# Mutations in a minibinder designed against a PA2169 family protein

The target is a PA2169 family four-helix-bundle protein from Betaproteobacteria, possibly a single domain of it.

Target sequence: MDSQDVIATLRQLSENCRDGEQGLGGCAARASHPQLRQLFERHAGERHQAAAELQAAIRALGGQPEPGGSVAGAALCGLPALQGMPGGDSDLALLEACERGGDLALARYRRALSQDLPPAVRVLLQRQCDGAQRSHDQVRTLRDQARAAQAI

Starting binder sequence: DPIEVLEALLKIVERLQRKLFNANDSDDDEDIEENLALYFRLKRIKRLIKKIIKYLRDKDDDDDD

Structure prediction before any mutation:
């Protein structure tokens, strides 16, 4: 890949991370359980940090990062499905939305990692992907527990 | 009386849920996940206890008839 193709890939991932941050922030605002809110806030912080690292990588390659996240991307993380819901949004519904968002995030990292990336960029994206996988596994575990509680 | 025992157990479970719900900030990711998992398990146990109480009350009504 040439430098412009690498920069475009990093811009896409950076935008997706910012959108994930906003979506997770929306989930945190709706969570009933304080520690679920704390978990979502922490995951939002991880997405924020990932975006910042991607923007730094873009600058190191001689590019300029795109400003801010996309409102449309926040919608793709399942946030609109939660907007306008009664204040009694179930924590299960939030976990299901965040699980879907995690699936999308991992798919985007894997698509980027399938390309011929410079070694330093590959290391960065692999580390971020591994972190996103760990966060996704936490959400899936809790989603499964919340489902089991509802299934009774 | 088994219903009275189950109602006492239900109060204990509800007290534990309130403790987990009111647990304050933790910087440890594993503690948060463990507490939330336990909270959801207690929620499941509470629903099971309520179902058993309902079953026993329905059975007692049938036996009295």
């Amino acid at each position: 890949m040439d430098s412009q193709d690498v920069i475009a890939t990093l811009r896409q991932l950076s935008e997706n991370c910012r959108d994930g941050e906003q979506g997770l922030g929306g989930c945190a605002a709706r969570a009933s359980h304080p520690q679920l809110r704390q978990l979502f806030e922490r995951h939002a912080g991880e997405r924020h940090q990932a975006a910042a690292e991607l923007q730094a990588a873009i600058r190191a390659l001689g590019g300029q990062p795109e400003p801010g996240g996309s409102v449309a991307g926040a919608a793709l993380c399942g946030l609109p499905a939660l907007q306008g819901m009664p204040g009694g949004d179930s924590d299960l519904a939030l976990l299901e939305a965040c699980e879907r968002g995690g699936d999308l995030a991992l798919a985007r990292y894997r698509r980027a990692l399938s390309q011929d990336l410079p070694p330093a960029v590959r290391v960065l994206l692999q580390r971020q992907c591994d972190g996103a996988q760990r966060s996704h596994d936490q959400v899936r575990t809790l989603r499964d527990q919340a489902r089991a509680a509802q299934a009774i | 009386d088994p219903i009275e025992v189950l109602e006492a157990l239900l109060k204990i479970v509800e007290r534990l849920q309130r403790k987990l719900f009111n647990a304050n900030d933790s910087d440890d990711d594993e503690d948060i996940e463990e507490n939330l998992a336990l909270y959801f398990r207690l929620k499941r146990i509470k629903r099971l206890i309520k179902k058993i109480i309902k079953y026993l009350r329905d059975k007692d009504d049938d036996d009295d008839d």

All structures and outcomes below are computational predictions, untested by experiment.

## Trial 1: D25K and E33S

Introducing D25K and E33S into the binder leaves its predicted affinity about unchanged. Loop residue 25 only grazes target Q38, whichever charge it carries. In helix 2, E33 rests against target Q138, which the shorter serine hardly reaches. Binder N24 and D27 gain polar contacts with target Q35 and R42, respectively, perhaps offsetting that loss. The starting design is kept.

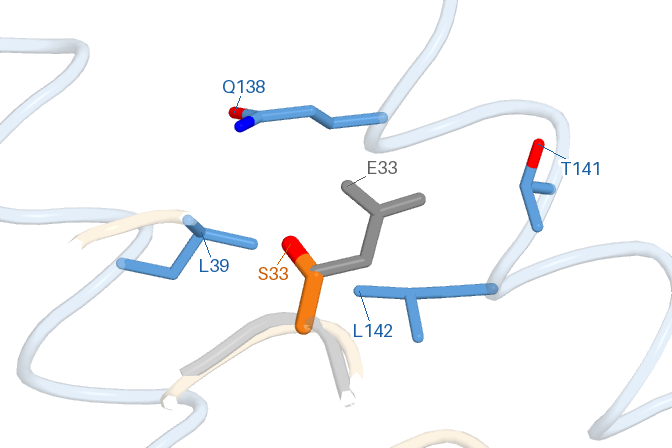
E33S near target L39, Q138 and L142, with the old side chain in gray, the new one in orange and target residues in blue. These views use one predicted model apiece and draw its polar contacts as dashes; the text goes by what most predictions agree on, which may be fewer bonds.

## Trial 2: Y39F, R41F and L48F

The Y39F/R41F/L48F variant looks like a worse binder than the best design so far, and the model cannot place it reliably. Before these helix 2 mutations, Y39 lies against target H33, R41 brushes target Q145 and L48 meets target I152. Without a dependable structure, the loss cannot be traced to any one phenylalanine.

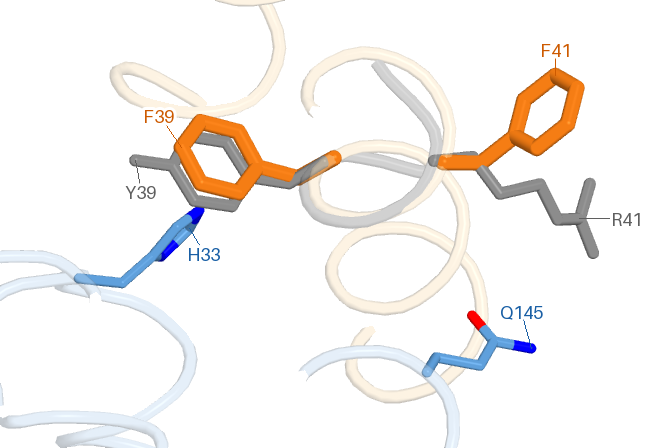
Y39F and R41F with target H33 and Q145.

## Trial 3: N35S and R41H

The N35S/R41H variant's predicted binding parallels that of the best design so far. S35 still touches target Q35 but lacks the asparagine's hydrogen bond, and H41 has no lasting target contact. Elsewhere, binder L36 trades target H33 for L39, binder K43 leaves target A149, and the hydroxyl-bearing binder Y39 gains a hydrogen bond to target D91. Neither N35 nor R41 appears essential, but the mutations are not kept.

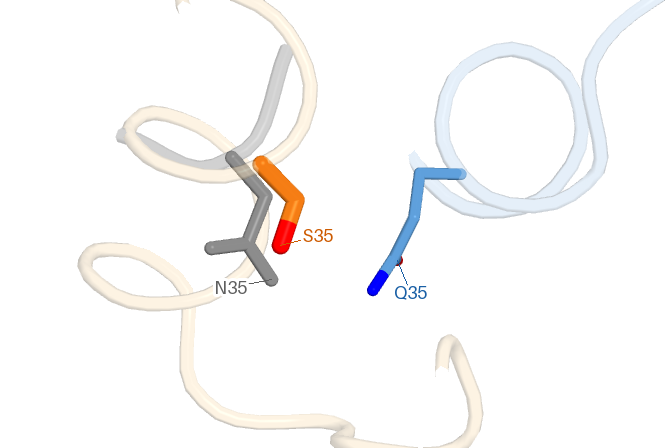
N35S beside target Q35.

## Trial 4: A37S and R44F

The A37S/R44F variant is predicted to be a stronger binder than the best design so far. In helix 2, A37 scarcely reaches target L142 and Q145, whereas serine forms a hydrogen bond to Q145. F44 covers the same target residues as the arginine: A148, A149 and I152. An aromatic ring plausibly suits this nonpolar patch better than a flexible, charged chain, though the two contributions cannot be separated. Both mutations are carried forward.

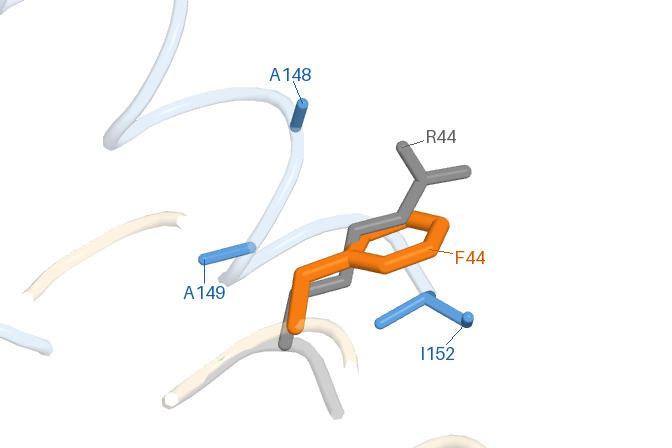
R44F with target A148, A149 and I152.

## Trial 5: L36A, Y39F and R41L

Our model estimates that L36A, Y39F and R41L together greatly diminish binding. Binder L36, in helix 2, sits among target H33, Q35, L36 and L142, and alanine keeps only Q35 and L142. F39 still meets target H33, while L41 makes no consistent contact. Nearby contacts also shift, with binder L20 gaining target Q35 and binder I32 losing it. An underfilled hydrophobic site at position 36 is a likely cause, although the lost tyrosine hydroxyl may contribute.

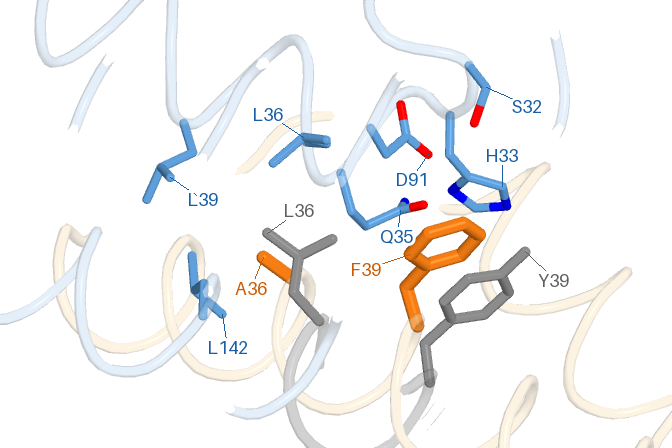
L36A and Y39F among target H33, Q35, L36, D91 and L142.

## Trial 6: I32E and K43W

Consider I32E with K43W. Relative to the best design so far, predicted affinity is sharply lowered, and no reliable binding arrangement emerges. In helix 2, I32 normally nestles against target Q35, Q38 and L39, while K43 touches target A149 and forms a salt bridge with target D89. Putting a charge in place of a nonpolar side chain could be costly, as could replacing the salt bridge with a bulky ring.

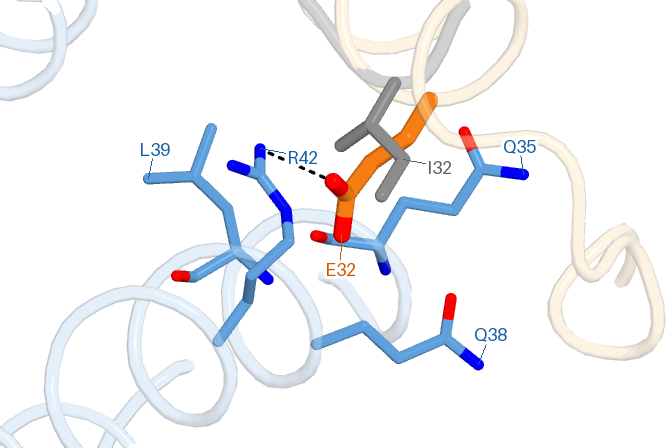
I32E with target Q35, Q38, L39 and R42.

## Trial 7: D28W and I32H

Introducing D28W and I32H greatly decreases predicted affinity, leaving the binder's position uncertain. Loop residue D28 has only a glancing contact with target R42, so the pair mainly disturbs the contacts of I32. A polar histidine ring may fit against target L39 less well than a branched aliphatic chain, but an effect of the large tryptophan cannot be excluded.

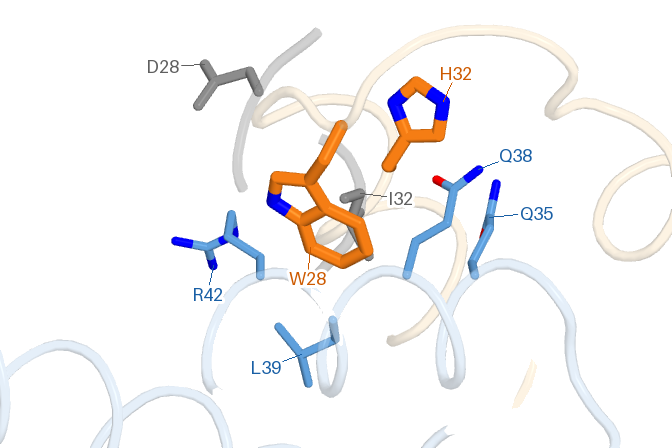
I32H and D28W near target Q35, Q38, L39 and R42.

## Trial 8: L20I, D29V and R41Y

In the model, the L20I/D29V/R41Y variant looks like a worse binder than the best design so far. L20 in helix 1 and R41 in helix 2 are marginal contacts, and neither replacement engages the target consistently. The clearest change is early in helix 2, where V29 still touches target R42 but cannot form the aspartate's salt bridge. Losing that charge pair may explain the decline.

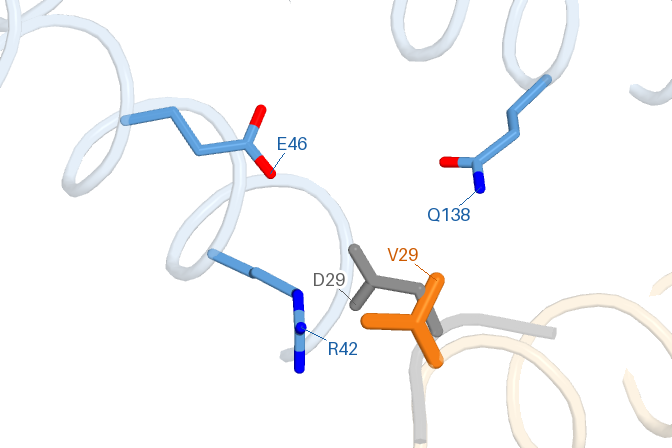
D29V with target R42, E46 and Q138.

## Trial 9: F21Y, F40W and K43H

The F21Y/F40W/K43H variant's predicted binding underperforms that of the best design so far. In helix 1, Y21 keeps the phenylalanine's contacts with target H33 and P34 and hydrogen bonds to the backbone of target S32. W40, in helix 2, retains target L95, Q145 and A146 and adds L142. H43 stays against target A149 but gives up the salt bridge to target D89. That loss, or a poorer fit of the larger ring at position 40, may outweigh the added contacts.

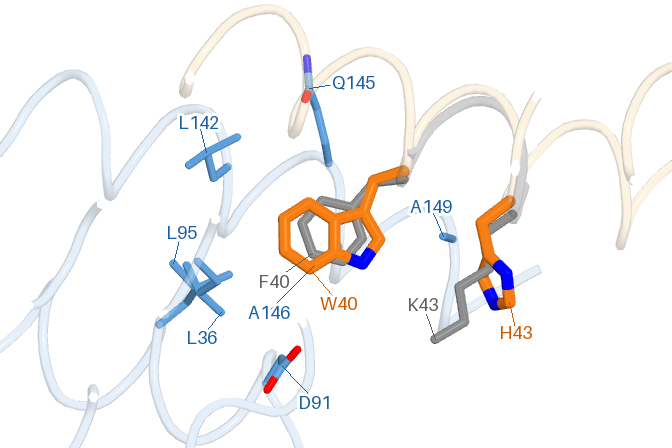
F40W and K43H near target L95, L142, Q145, A146 and A149.

## Trial 10: D25G and L36Y

The D25G/L36Y variant is predicted to be a much weaker binder than the best design so far, with no dependable placement on the target. D25 hardly contacts the target, although glycine could loosen its loop. Tyrosine may be too large and polar for the site that binder L36 fills between target H33 and L142. Together with the alanine result, this suggests a narrow size preference.

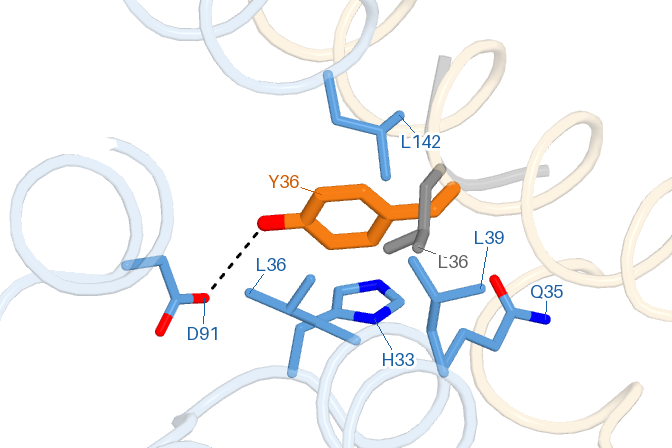
L36Y among target H33, Q35, L36, L39 and L142.

## Trial 11: F21Q, F40R and K43V

Our model estimates that F21Q, F40R and K43V severely diminish binding, and it cannot settle on a structure for the complex. The mutations remove the ring beside target H33 and P34, the ring against target L95 and A146, and the lysine paired with target D89. A charged arginine on the largely nonpolar surface facing position 40 is a plausible liability, but it is not tested alone.

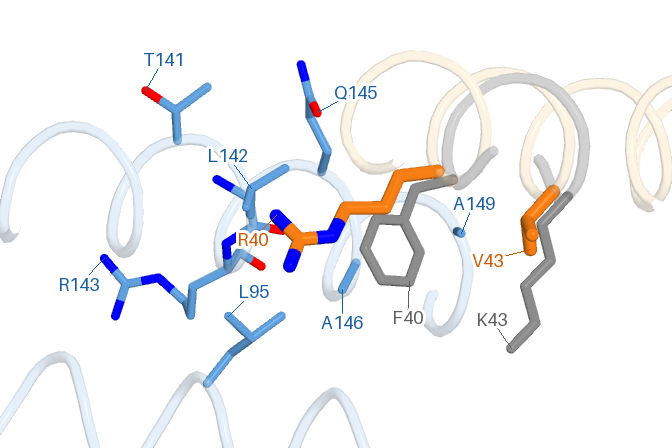
F40R and K43V, with the variant laid onto the earlier design's pose, near target L95, L142, A146 and A149.

## Trial 12: E33Q and F40Q

Consider E33Q with F40Q. Predicted affinity is lowered relative to the best design so far. Q33 keeps the contact with target Q138 and adds target L142. Q40 still meets target Q145 and A146 but no longer reaches L95. Since removing the charge at position 33 is tolerated in trial 1, the lost hydrophobic contact at position 40 is the likelier cause.

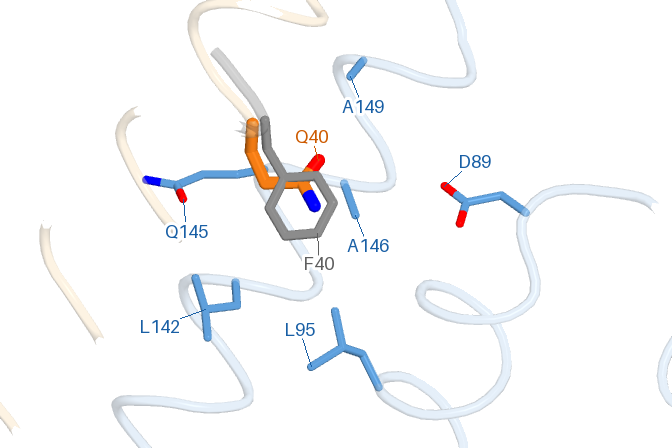
F40Q with target L95, L142, Q145 and A146.

## Trial 13: S26Q and I32E

Introducing S26Q and I32E decreases the binder's predicted affinity. The loop's backbone hydrogen bond from position 26 to target Q38 is lost. E32 leaves target Q35, keeps Q38 and L39, hydrogen bonds to the L39 backbone and forms a salt bridge with target R42. Binder D29, however, loses its hold on that arginine. The new charge pair thus seems only to replace an existing one, at the expense of the isoleucine's nonpolar fit.

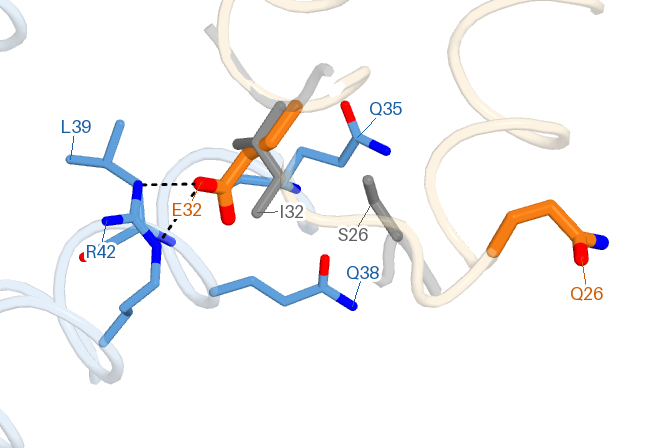
I32E and S26Q with target Q35, Q38, L39 and R42.

## Trial 14: D29N, R41M and K51A

The D29N/R41M/K51A variant looks like a much worse binder in the model than the best design so far. N29 remains against target R42 and gains a hydrogen bond to target Q138, but the salt bridge disappears. M41 has no persistent contact, and position 51, late in helix 2, only skims target I152 before and after. As with valine, neutralizing position 29 may be costly, though the contacts do not explain the size of the drop.

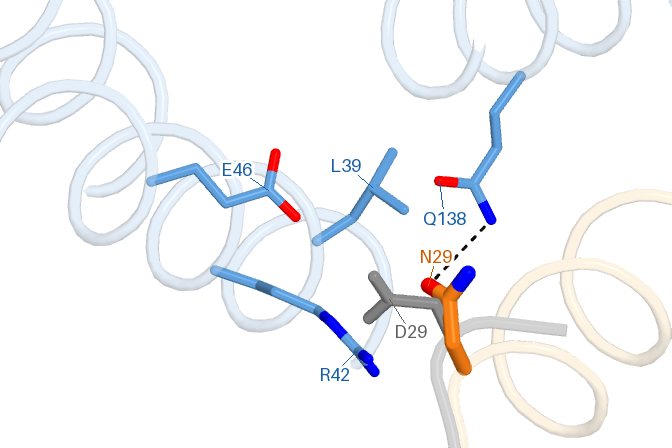
D29N near target L39, R42, E46 and Q138.

## Trial 15: F21E and D27R

The F21E/D27R variant's predicted binding outperforms that of the best design so far. E21 abandons the phenylalanine's contacts with target S32, H33 and P34. In the loop, R27 loses a backbone hydrogen bond to target R42 and only brushes target Q38. Meanwhile, binder N24 meets target Q35, D29 gains a backbone hydrogen bond to target R42, F40 reaches target L142, and K43 leaves target A149. The mutated residues' own contacts do not explain the gain, which may reflect a small reseating of the binder. Both mutations are carried forward.

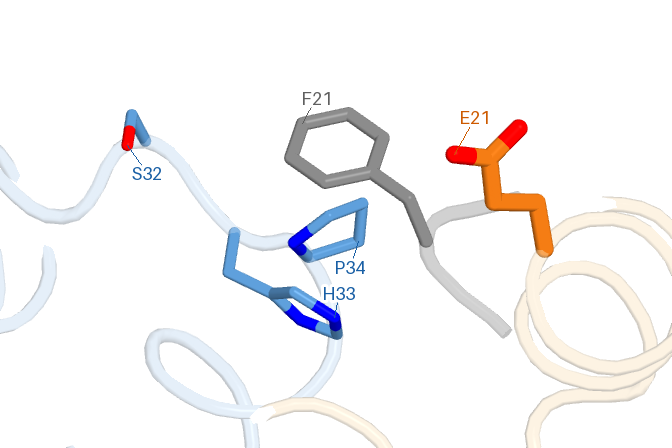
F21E with target S32, H33 and P34.

## Trial 16: Y39M and R47Q

The Y39M/R47Q variant is predicted to be a far weaker binder than the best design so far. Both helix 2 positions keep their neighbors, M39 touching target H33 and Q47 touching target I152. However, the arginine's hydrogen bond to the I152 backbone is lost, and binder I32 slips off target Q38, while binder K43 regains target A149. The tyrosine's shape or the arginine's reach may matter, but these modest changes only partly account for so large a drop.

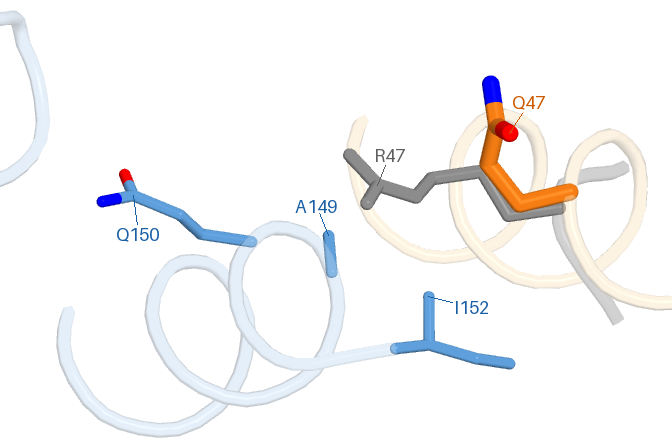
R47Q with target A149, Q150 and I152.

## Trial 17: D25Y, D29E and E33V

Our model estimates that D25Y, D29E and E33V together boost binding. D25 has no consistent contact, whereas Y25 lies against target P34 and Q35. The longer E29 stays acidic, runs along target L39 and R42, forms a salt bridge with target R134 and hydrogen bonds to target Q138. V33 gives up its own hydrogen bond to Q138 but adds a nonpolar contact with target L39. These gains apparently outweigh like-charge approaches between binder E29 and target E46, and between binder R27 and target R42. No single mutation can be credited, and all three are kept.

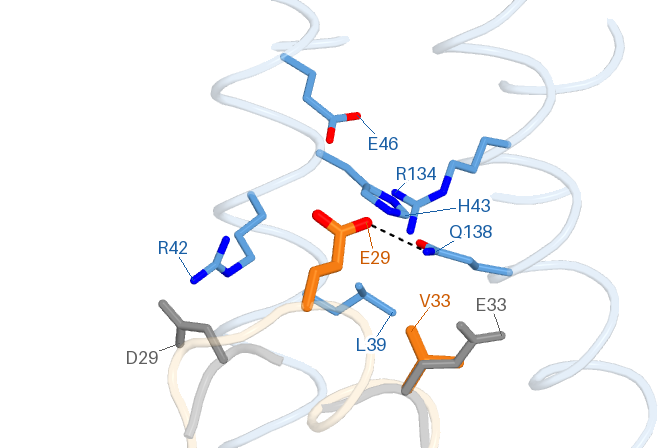
D29E and E33V, with the old binder laid onto the new pose, near target L39, R42, E46, R134 and Q138.

## Final design

The best design overall carries F21E, D25Y, D27R, D29E, E33V, A37S and R44F. It is predicted to bind far better than the starting design, with a confidently modelled interface.

Final binder sequence: DPIEVLEALLKIVERLQRKLENANYSRDEEDIVENLSLYFRLKFIKRLIKKIIKYLRDKDDDDDD

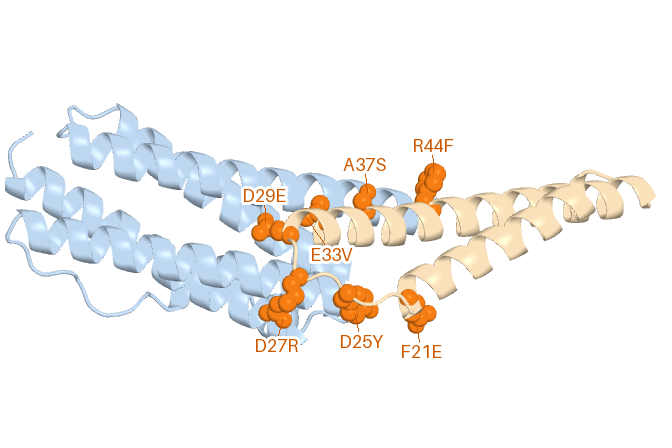
The final complex, with the target in pale blue, the binder in pale orange and side chains that differ from the start as orange spheres.

## What the predictions favor

The predictions favor a nonpolar face on binder helix 2, although every preference is inferred from combined mutations. Binder I32 and L36 supply medium-sized aliphatic chains around target Q35, L36 and L39, with V33 alongside. F40 covers target L95, L142 and A146, and F44 covers target A148, A149 and I152. In the loop, Y25 extends this coverage to target P34.

Around that face, the predictions favor an acid at binder position 29, preferably a glutamate that reaches target R134, and a serine at 37 for target Q145. Binder Y39, beside target H33, and R47, which bonds to the backbone near the target's end, are best retained. So is K43, although its salt bridge is absent from the final model. The binder's ring at 21 appears dispensable, and positions 35 and 41 tolerate serine and histidine.

The changes to avoid are polar residues at binder position 32, much smaller or larger ones at 36, polar or bulkier ones at 40, and neutral ones at 29. Hydrophobic or large aromatic replacements at 41 also appear only in variants predicted to bind less well.